Side chains at a nanobody interface with CapF

A tyrosine on a beta strand, with a broad ring and a hydroxyl able to hydrogen bond, was the landmark of this site. It belonged to the target, a CapF C-terminal domain-containing capsular polysaccharide assembling protein from Bacteroidota. The binder was a nanobody. All structures and binding effects were computed, not measured, and may be mistaken.

Target sequence: MKITPLDSFSRDDRGYISEYTHERTGQHLIVFSKAGAVRGGHYHKGLSPSKDPEITILLSGTCTFTWRLAGELDSQSAQVVAPARVEVPPGVWHALYADTDTSFIEMNSLDEHVADTFYEE

Starting nanobody: QVQLQESGGGLVAAGGSLRLSCAASGNIHRIPAMGWYRQAPGKERELVASIIVGVTTKYADSVKGRFTISRDNAKNTVYLAMASLKPEDTAVYYCAALVWKRGGSLVNNPGNYDYWGQGTQVTVSS

Modelled complex:
Amino acid sequence: MKITPLDSFSRDDRGYISEYTHERTGQHLIVFSKAGAVRGGHYHKGLSPSKDPEITILLSGTCTFTWRLAGELDSQSAQVVAPARVEVPPGVWHALYADTDTSFIEMNSLDEHVADTFYEE
Amino acid sequence: QVQLQESGGGLVAAGGSLRLSCAASGNIHRIPAMGWYRQAPGKERELVASIIVGVTTKYADSVKGRFTISRDNAKNTVYLAMASLKPEDTAVYYCAALVWKRGGSLVNNPGNYDYWGQGTQVTVSS
């Protein structure tokens, strides 16, 4: 699990400007979550290249990521403040809790996501 | 099908402490959030504390610093440690659980909680 804050090269009373690297072409998900939403509770196996790793760009707000190796009990958590890049490797169970309203891009199509999403038993 | 069983309520003097327990059974692997709600006579049911994905905690402002929610994953049990109790904490306390849904769930809305316990009375005497 890798969390990288995105540097702002402009920050004033209007807000800020930051860059992110588009690393994948095709369809990406745009996800809006209201404060108090929880998403995920799954892991990926890397069957889709877009899940090795999964790349998320947090565009606005603050969320809490929780992660662990699939099958293990102990987890880690970190609060992520936009703008940020989050990488999730295959085999990592993860969940996202929206501390505020949040928006993010996930660099994969819905079909890629569905085909490579697994839940623990 | 998830069943929730609360225990630990009772009568306690102001300034005292109680610990509530909520044991979950059934199809429990799919529970991202559990919490405690309370309802005093003539009032709406309100959030007291919730624990989300086992590590993120939320508290009502009125209990912050006095109450602590925790989870024992091995026992599938959530606890509410209540300290410095006040007469206004008198209520029926309900345990609630939300199960994973595809696309996610909103854990702040009690209407999204799928399972509720029967409630346990907490009475704080002055």

Numbering ran sequentially along each chain, without an antibody scheme. At the start, the binder's Ile52, Thr56 and Lys58 in CDR2 lay against that tyrosine, target Tyr97. CDR3 ran along the target's Gly36 to Gly41, and CDR1 reached its Val38 and Glu121. Each mutant was compared with the parent sequence, meaning the best design so far.

When threonine 56 to valine was introduced into CDR2, predicted binding improved. Threonine had touched target Tyr97, and valine kept that contact while adding Thr64. The two side chains are similar in shape, so replacing a hydroxyl with a methyl probably suited a nonpolar patch. This mutant became the parent sequence.

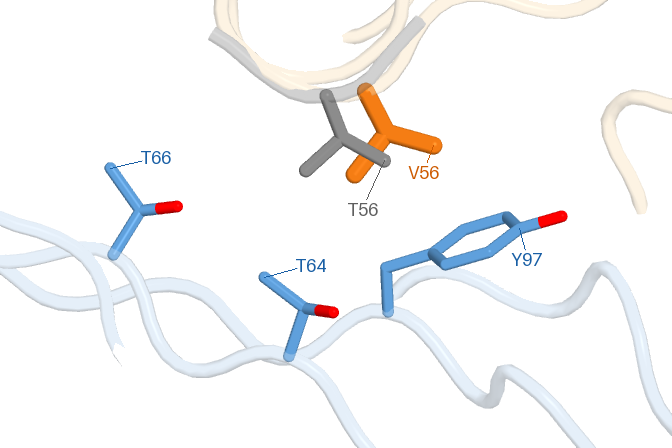
Threonine 56 to valine beside target Thr64, Thr66 and Tyr97, with the old side chain gray, the new one orange and the target blue. Each close-up shows one of several predicted models, with close polar atoms joined by dashes; the description keeps to bonds found in a majority of the models.

Valine 53 to isoleucine in CDR2, with tryptophan 100 to phenylalanine in CDR3, made modelled binding stronger. Val53 had rested on target Thr66. The longer isoleucine also reached Thr64, Ala95, Leu96 and Tyr97, and gained a backbone hydrogen bond with Thr66. The smaller ring at 100 stayed on target Gly40, Gly41 and Ala95 but gave up Val38 and Arg39. Broader packing at 53 was a plausible cause, though neither substitution was tested alone. Both were kept.

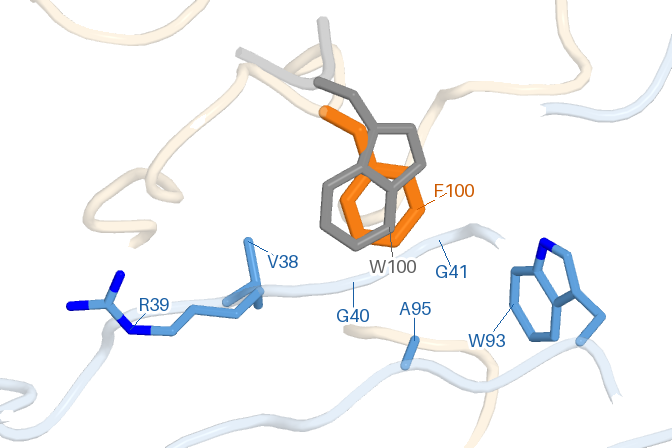
Tryptophan 100 to phenylalanine with target Val38, Arg39, Gly40, Gly41, Trp93 and Ala95.

Leucine 106 to alanine in CDR3 was predicted to be unfavorable. Leucine had lain against target Ala37, whereas alanine only grazed Gly36. A lone methyl was probably too short to cover this strand, and the parent sequence stood.

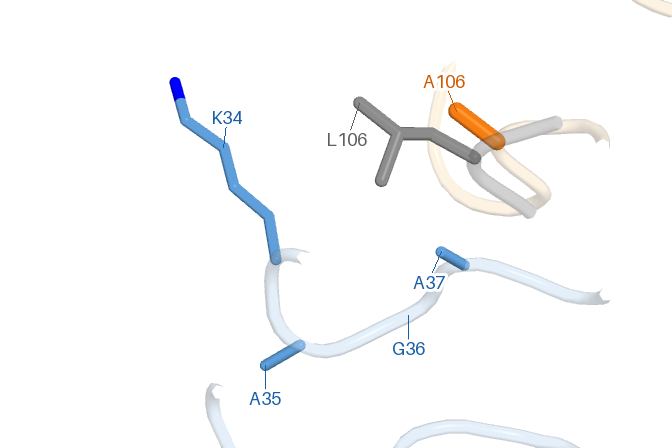
Leucine 106 to alanine near target Lys34 to Ala37.

When isoleucine 52 to glutamate, isoleucine 53 to tyrosine, phenylalanine 100 to leucine and valine 107 to leucine were introduced together, predicted binding was greatly weakened. The original residues had all met the target, three of them at Tyr97. The mutant could not be placed reliably, so its contacts offered no explanation. A charge and a bulky ring may have disrupted the CDR2 packing, but no single substitution could be blamed, and none was kept.

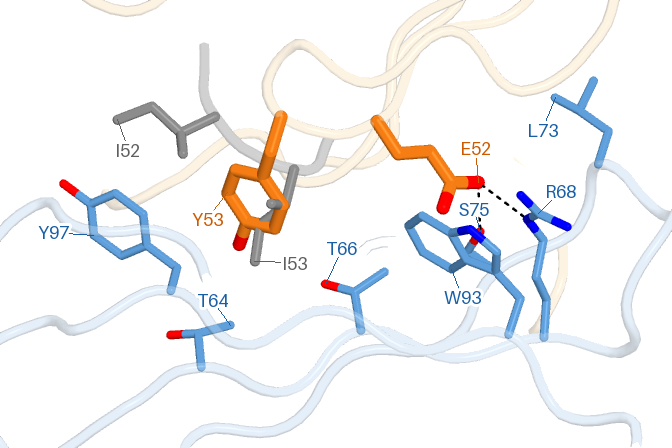
Isoleucine 53 to tyrosine and isoleucine 52 to glutamate, with target residues including Thr64, Thr66, Trp93 and Tyr97.

Histidine 29 to arginine, methionine 34 to valine, serine 105 to glycine and leucine 106 to asparagine together made computed binding stronger. In CDR1, position 29 left target Glu121 for Leu73 and a salt bridge with Asp74, while position 34 had no lasting contact in either form. In CDR3, Gly105 preserved the backbone hydrogen bond with target Val38. Asn106 kept the contact with Ala37, added Gly36 and hydrogen bonded to the backbone of Ala35, as an amide is well suited to do.

Elsewhere, binder Lys58 gained a hydrogen bond to Tyr97 and Arg30 one to the Glu121 backbone, while some packing on target Val38, Ala95 and Tyr119 was lost. The new polar bonds may have helped, but the credit belonged to the group, and all four substitutions were carried forward.

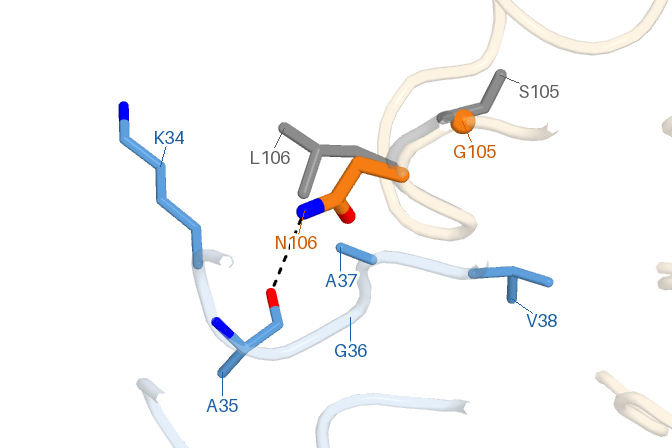
Leucine 106 to asparagine and serine 105 to glycine along target Lys34 to Val38.

Arginine 30 to lysine in CDR1 had no clear predicted effect. Arginine had bonded to the backbone of target Glu121 but also sat near the like charge of Arg68. Lysine merely brushed Glu121, so losing the bond and easing the repulsion may have cancelled out. Arg30 stayed.

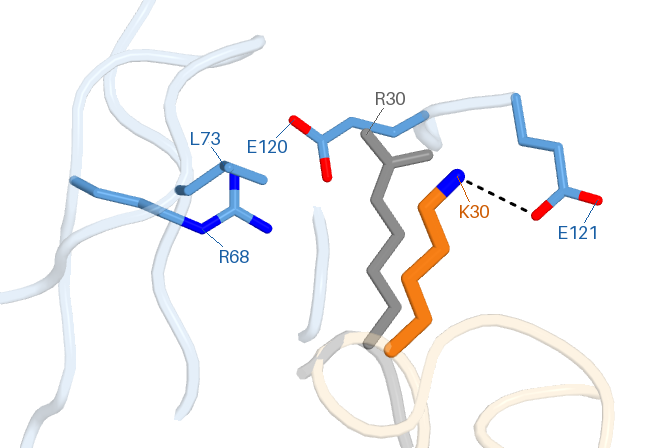
Arginine 30 to lysine with target Arg68, Leu73, Glu120 and Glu121.

When asparagine 106 to arginine was introduced, modelled binding was sharply weakened. Arginine retained the hydrogen bond to target Ala35 and the packing on Gly36 and Ala37, but brought a positive charge up against Lys34. Binder Lys58 also lost its hydrogen bond to Tyr97. Repulsion probably contributed, and preserving the local bond was not enough. The substitution was dropped.

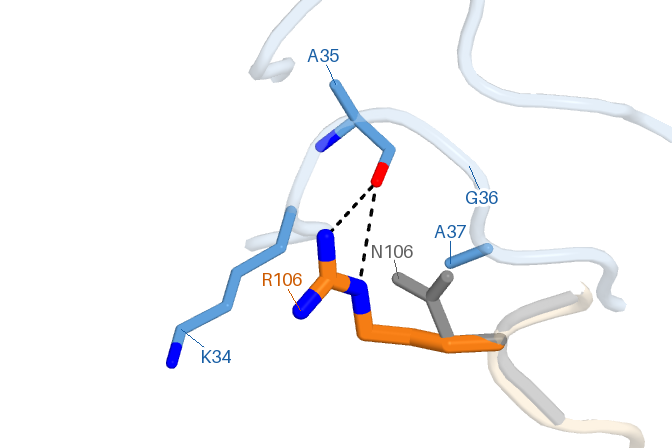
Asparagine 106 to arginine near target Lys34 to Ala37.

Isoleucine 52 to tyrosine, with asparagine 106 to glutamate, made predicted binding much weaker. Tyr52 stayed on target Tyr97, reached Val38 and hydrogen bonded to Thr66, but neighboring Ile53 lost its own bond to Thr66 and its contact with Thr64. Glu106 touched target Lys34 and Ala37 without bonding to Ala35. The ring may have displaced its neighbor, although this mutant could not separate the two effects. Neither substitution was kept.

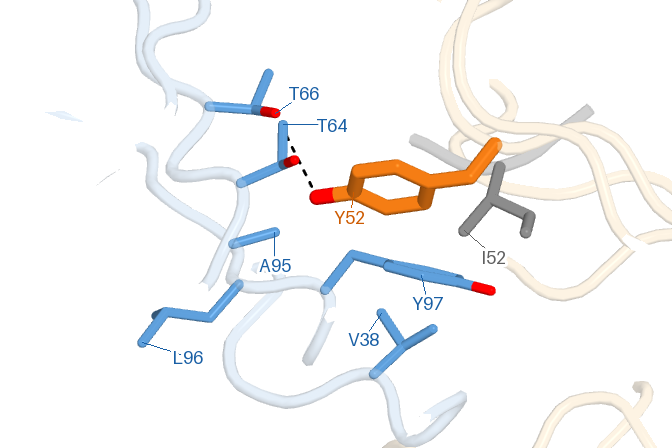
Isoleucine 52 to tyrosine with target residues including Val38, Thr64, Thr66 and Tyr97.

Valine 55 to threonine in CDR2 was computed to be neutral. Both side chains rested on target Ser77, and a new backbone hydrogen bond between binder Gly103 and target Gly40 brought no evident benefit. Position 55 apparently accepted either a methyl or a hydroxyl, and valine remained.

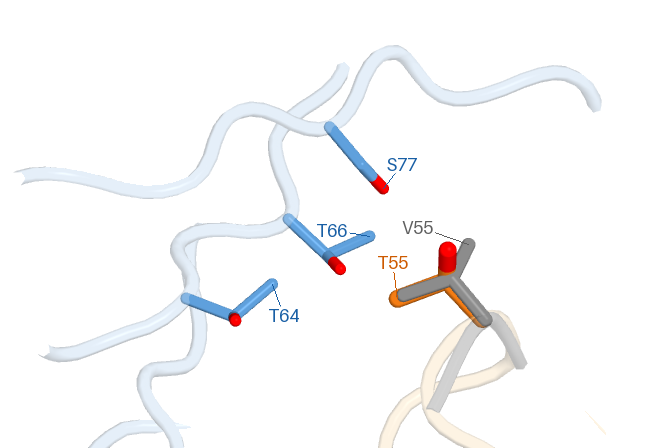
Valine 55 to threonine with target Thr64, Thr66 and Ser77.

When asparagine 106 to glutamate was introduced alone, predicted binding fell steeply. The hydrogen bond to target Ala35 and the contact with Ala37 disappeared, leaving only Gly36, and no salt bridge formed with Lys34. A carboxylate cannot donate a hydrogen bond as an amide does, and it is costly to shield from water. With both charges faring badly, this position appeared to need a neutral residue. Asn106 stayed.

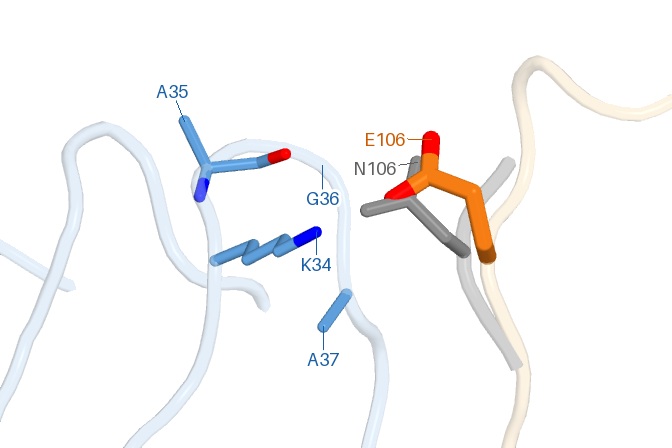
Asparagine 106 to glutamate near target Lys34 to Ala37.

Proline 32 to alanine in CDR1 made modelled binding stronger. Proline had only skimmed target Val38, whereas alanine settled against it. Binder Phe100 traded Val38 for Trp93, Arg30 traded its Glu121 bond for packing on Tyr119, and Arg29 left Leu73. Removing the rigid proline ring may have let the loop fit more closely. This mutant became the parent sequence.

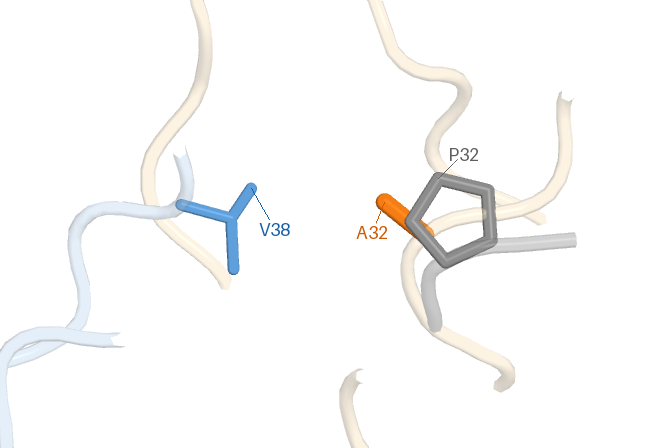
Proline 32 to alanine beside target Val38.

Arginine 29 to tyrosine, valine 55 to threonine, lysine 58 to phenylalanine and arginine 102 to valine had no net predicted effect. Tyr29 added target Glu121 to the existing Glu120 contact, and Thr55 stayed on Ser77. Phe58 lost the hydrogen bond to Tyr97, while Val102 in CDR3 lost faint contacts with Val114 and Tyr119. These positions may have been tolerant, or gains may have offset losses. The parent sequence was retained.

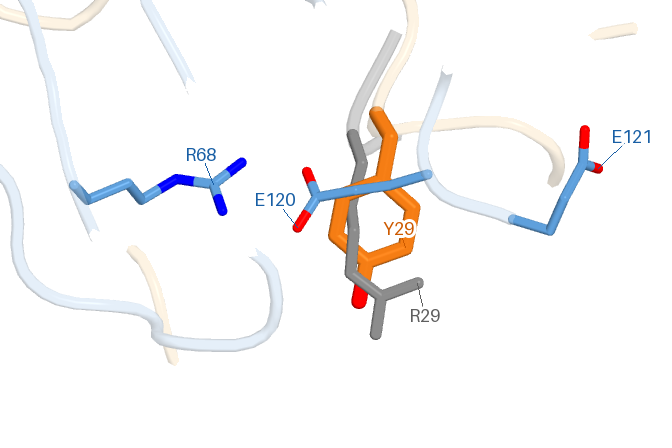
Arginine 29 to tyrosine with target Arg68, Glu120 and Glu121.

When valine 56 to phenylalanine and valine 107 to glycine were introduced, computed binding was greatly weakened. Phe56 still touched target Thr64 and Tyr97, but binder Ile53 lost both, along with Leu96. In CDR3, Gly107 lost valine's backbone hydrogen bond to target Gly36 and most of its packing there. Crowding in CDR2, a looser CDR3 backbone, or both could have been responsible. The pair was discarded.

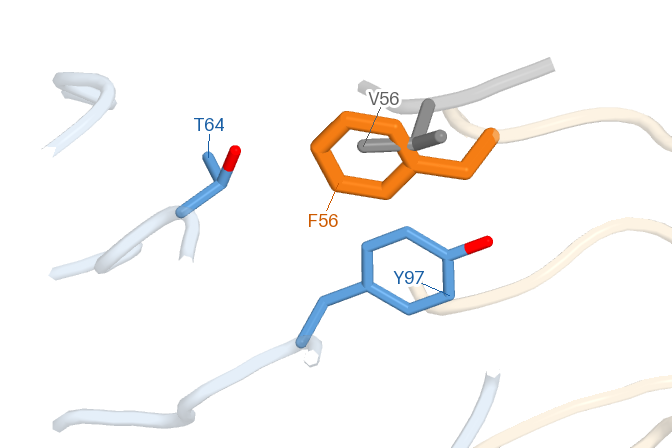
Valine 56 to phenylalanine with target Thr64 and Tyr97.

Arginine 102 to leucine made predicted binding essentially no different. Arginine had just brushed target Val114 and Tyr119, and leucine brushed only Tyr119. The positive charge seemed to matter little so far out on the rim, and the substitution was not adopted.

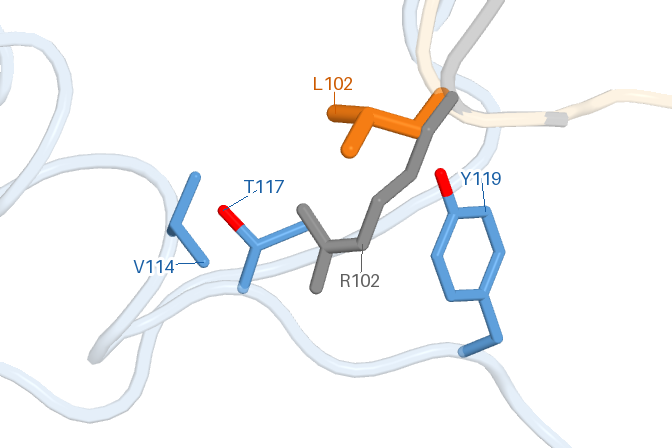
Arginine 102 to leucine with target Val114, Thr117 and Tyr119.

Arginine 102 to proline was also neutral in the prediction. Proline kept only the faint contact with target Tyr119, and the loop apparently tolerated its backbone constraint. Arg102 remained.

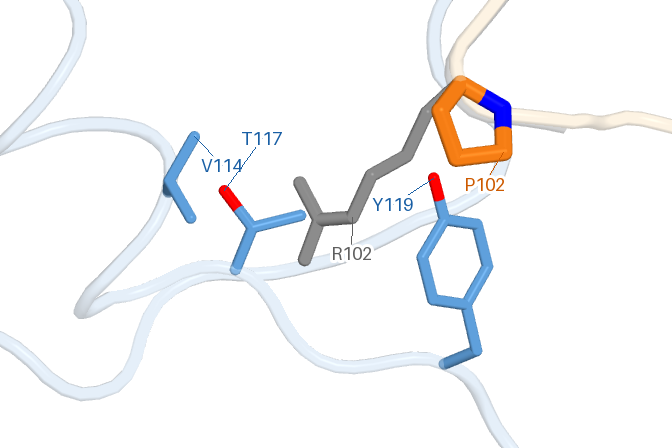
Arginine 102 to proline with target Val114, Thr117 and Tyr119.

The best design overall was therefore the one completed by proline 32 to alanine. It differed from the start at Arg29, Ala32, Val34, Ile53, Val56, Phe100, Gly105 and Asn106. Its predicted binding was far better than the starting nanobody's, and its interface was modelled with confidence.

Final nanobody: QVQLQESGGGLVAAGGSLRLSCAASGNIRRIAAVGWYRQAPGKERELVASIIIGVVTKYADSVKGRFTISRDNAKNTVYLAMASLKPEDTAVYYCAALVFKRGGGNVNNPGNYDYWGQGTQVTVSS

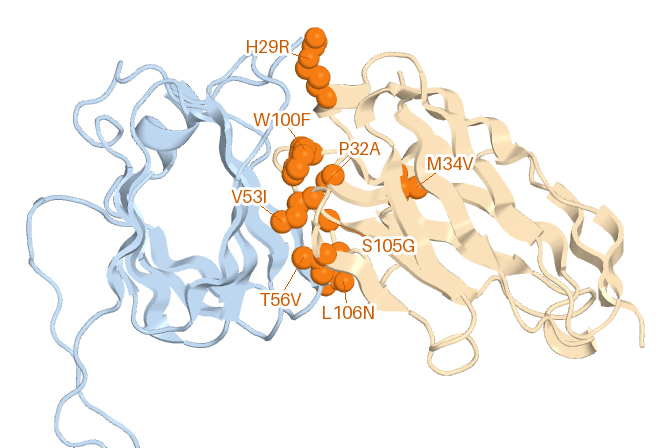
The final complex, with the target pale blue, the binder pale orange and side chains that differ from the start as orange spheres.

The predictions favored compact, branched, nonpolar side chains at binder positions 52, 53 and 56, gathered around target Tyr97, Thr64 and Leu96. They favored a CDR3 whose backbone at 105 and 107 bonded to target Val38 and Gly36, with a neutral amide at 106 bonding to Ala35. The best design also laid a phenylalanine at 100 over target Arg39 to Gly41, Trp93 and Ala95, and a small alanine at 32 against Val38. Binder positions 30, 55 and 102 tolerated the changes tried. The predictions argued against either charge at 106 or shortening it to alanine and, on the weaker evidence of combined substitutions, against aromatic rings at 52, 53 or 56, a charge at 52 and glycine at 107.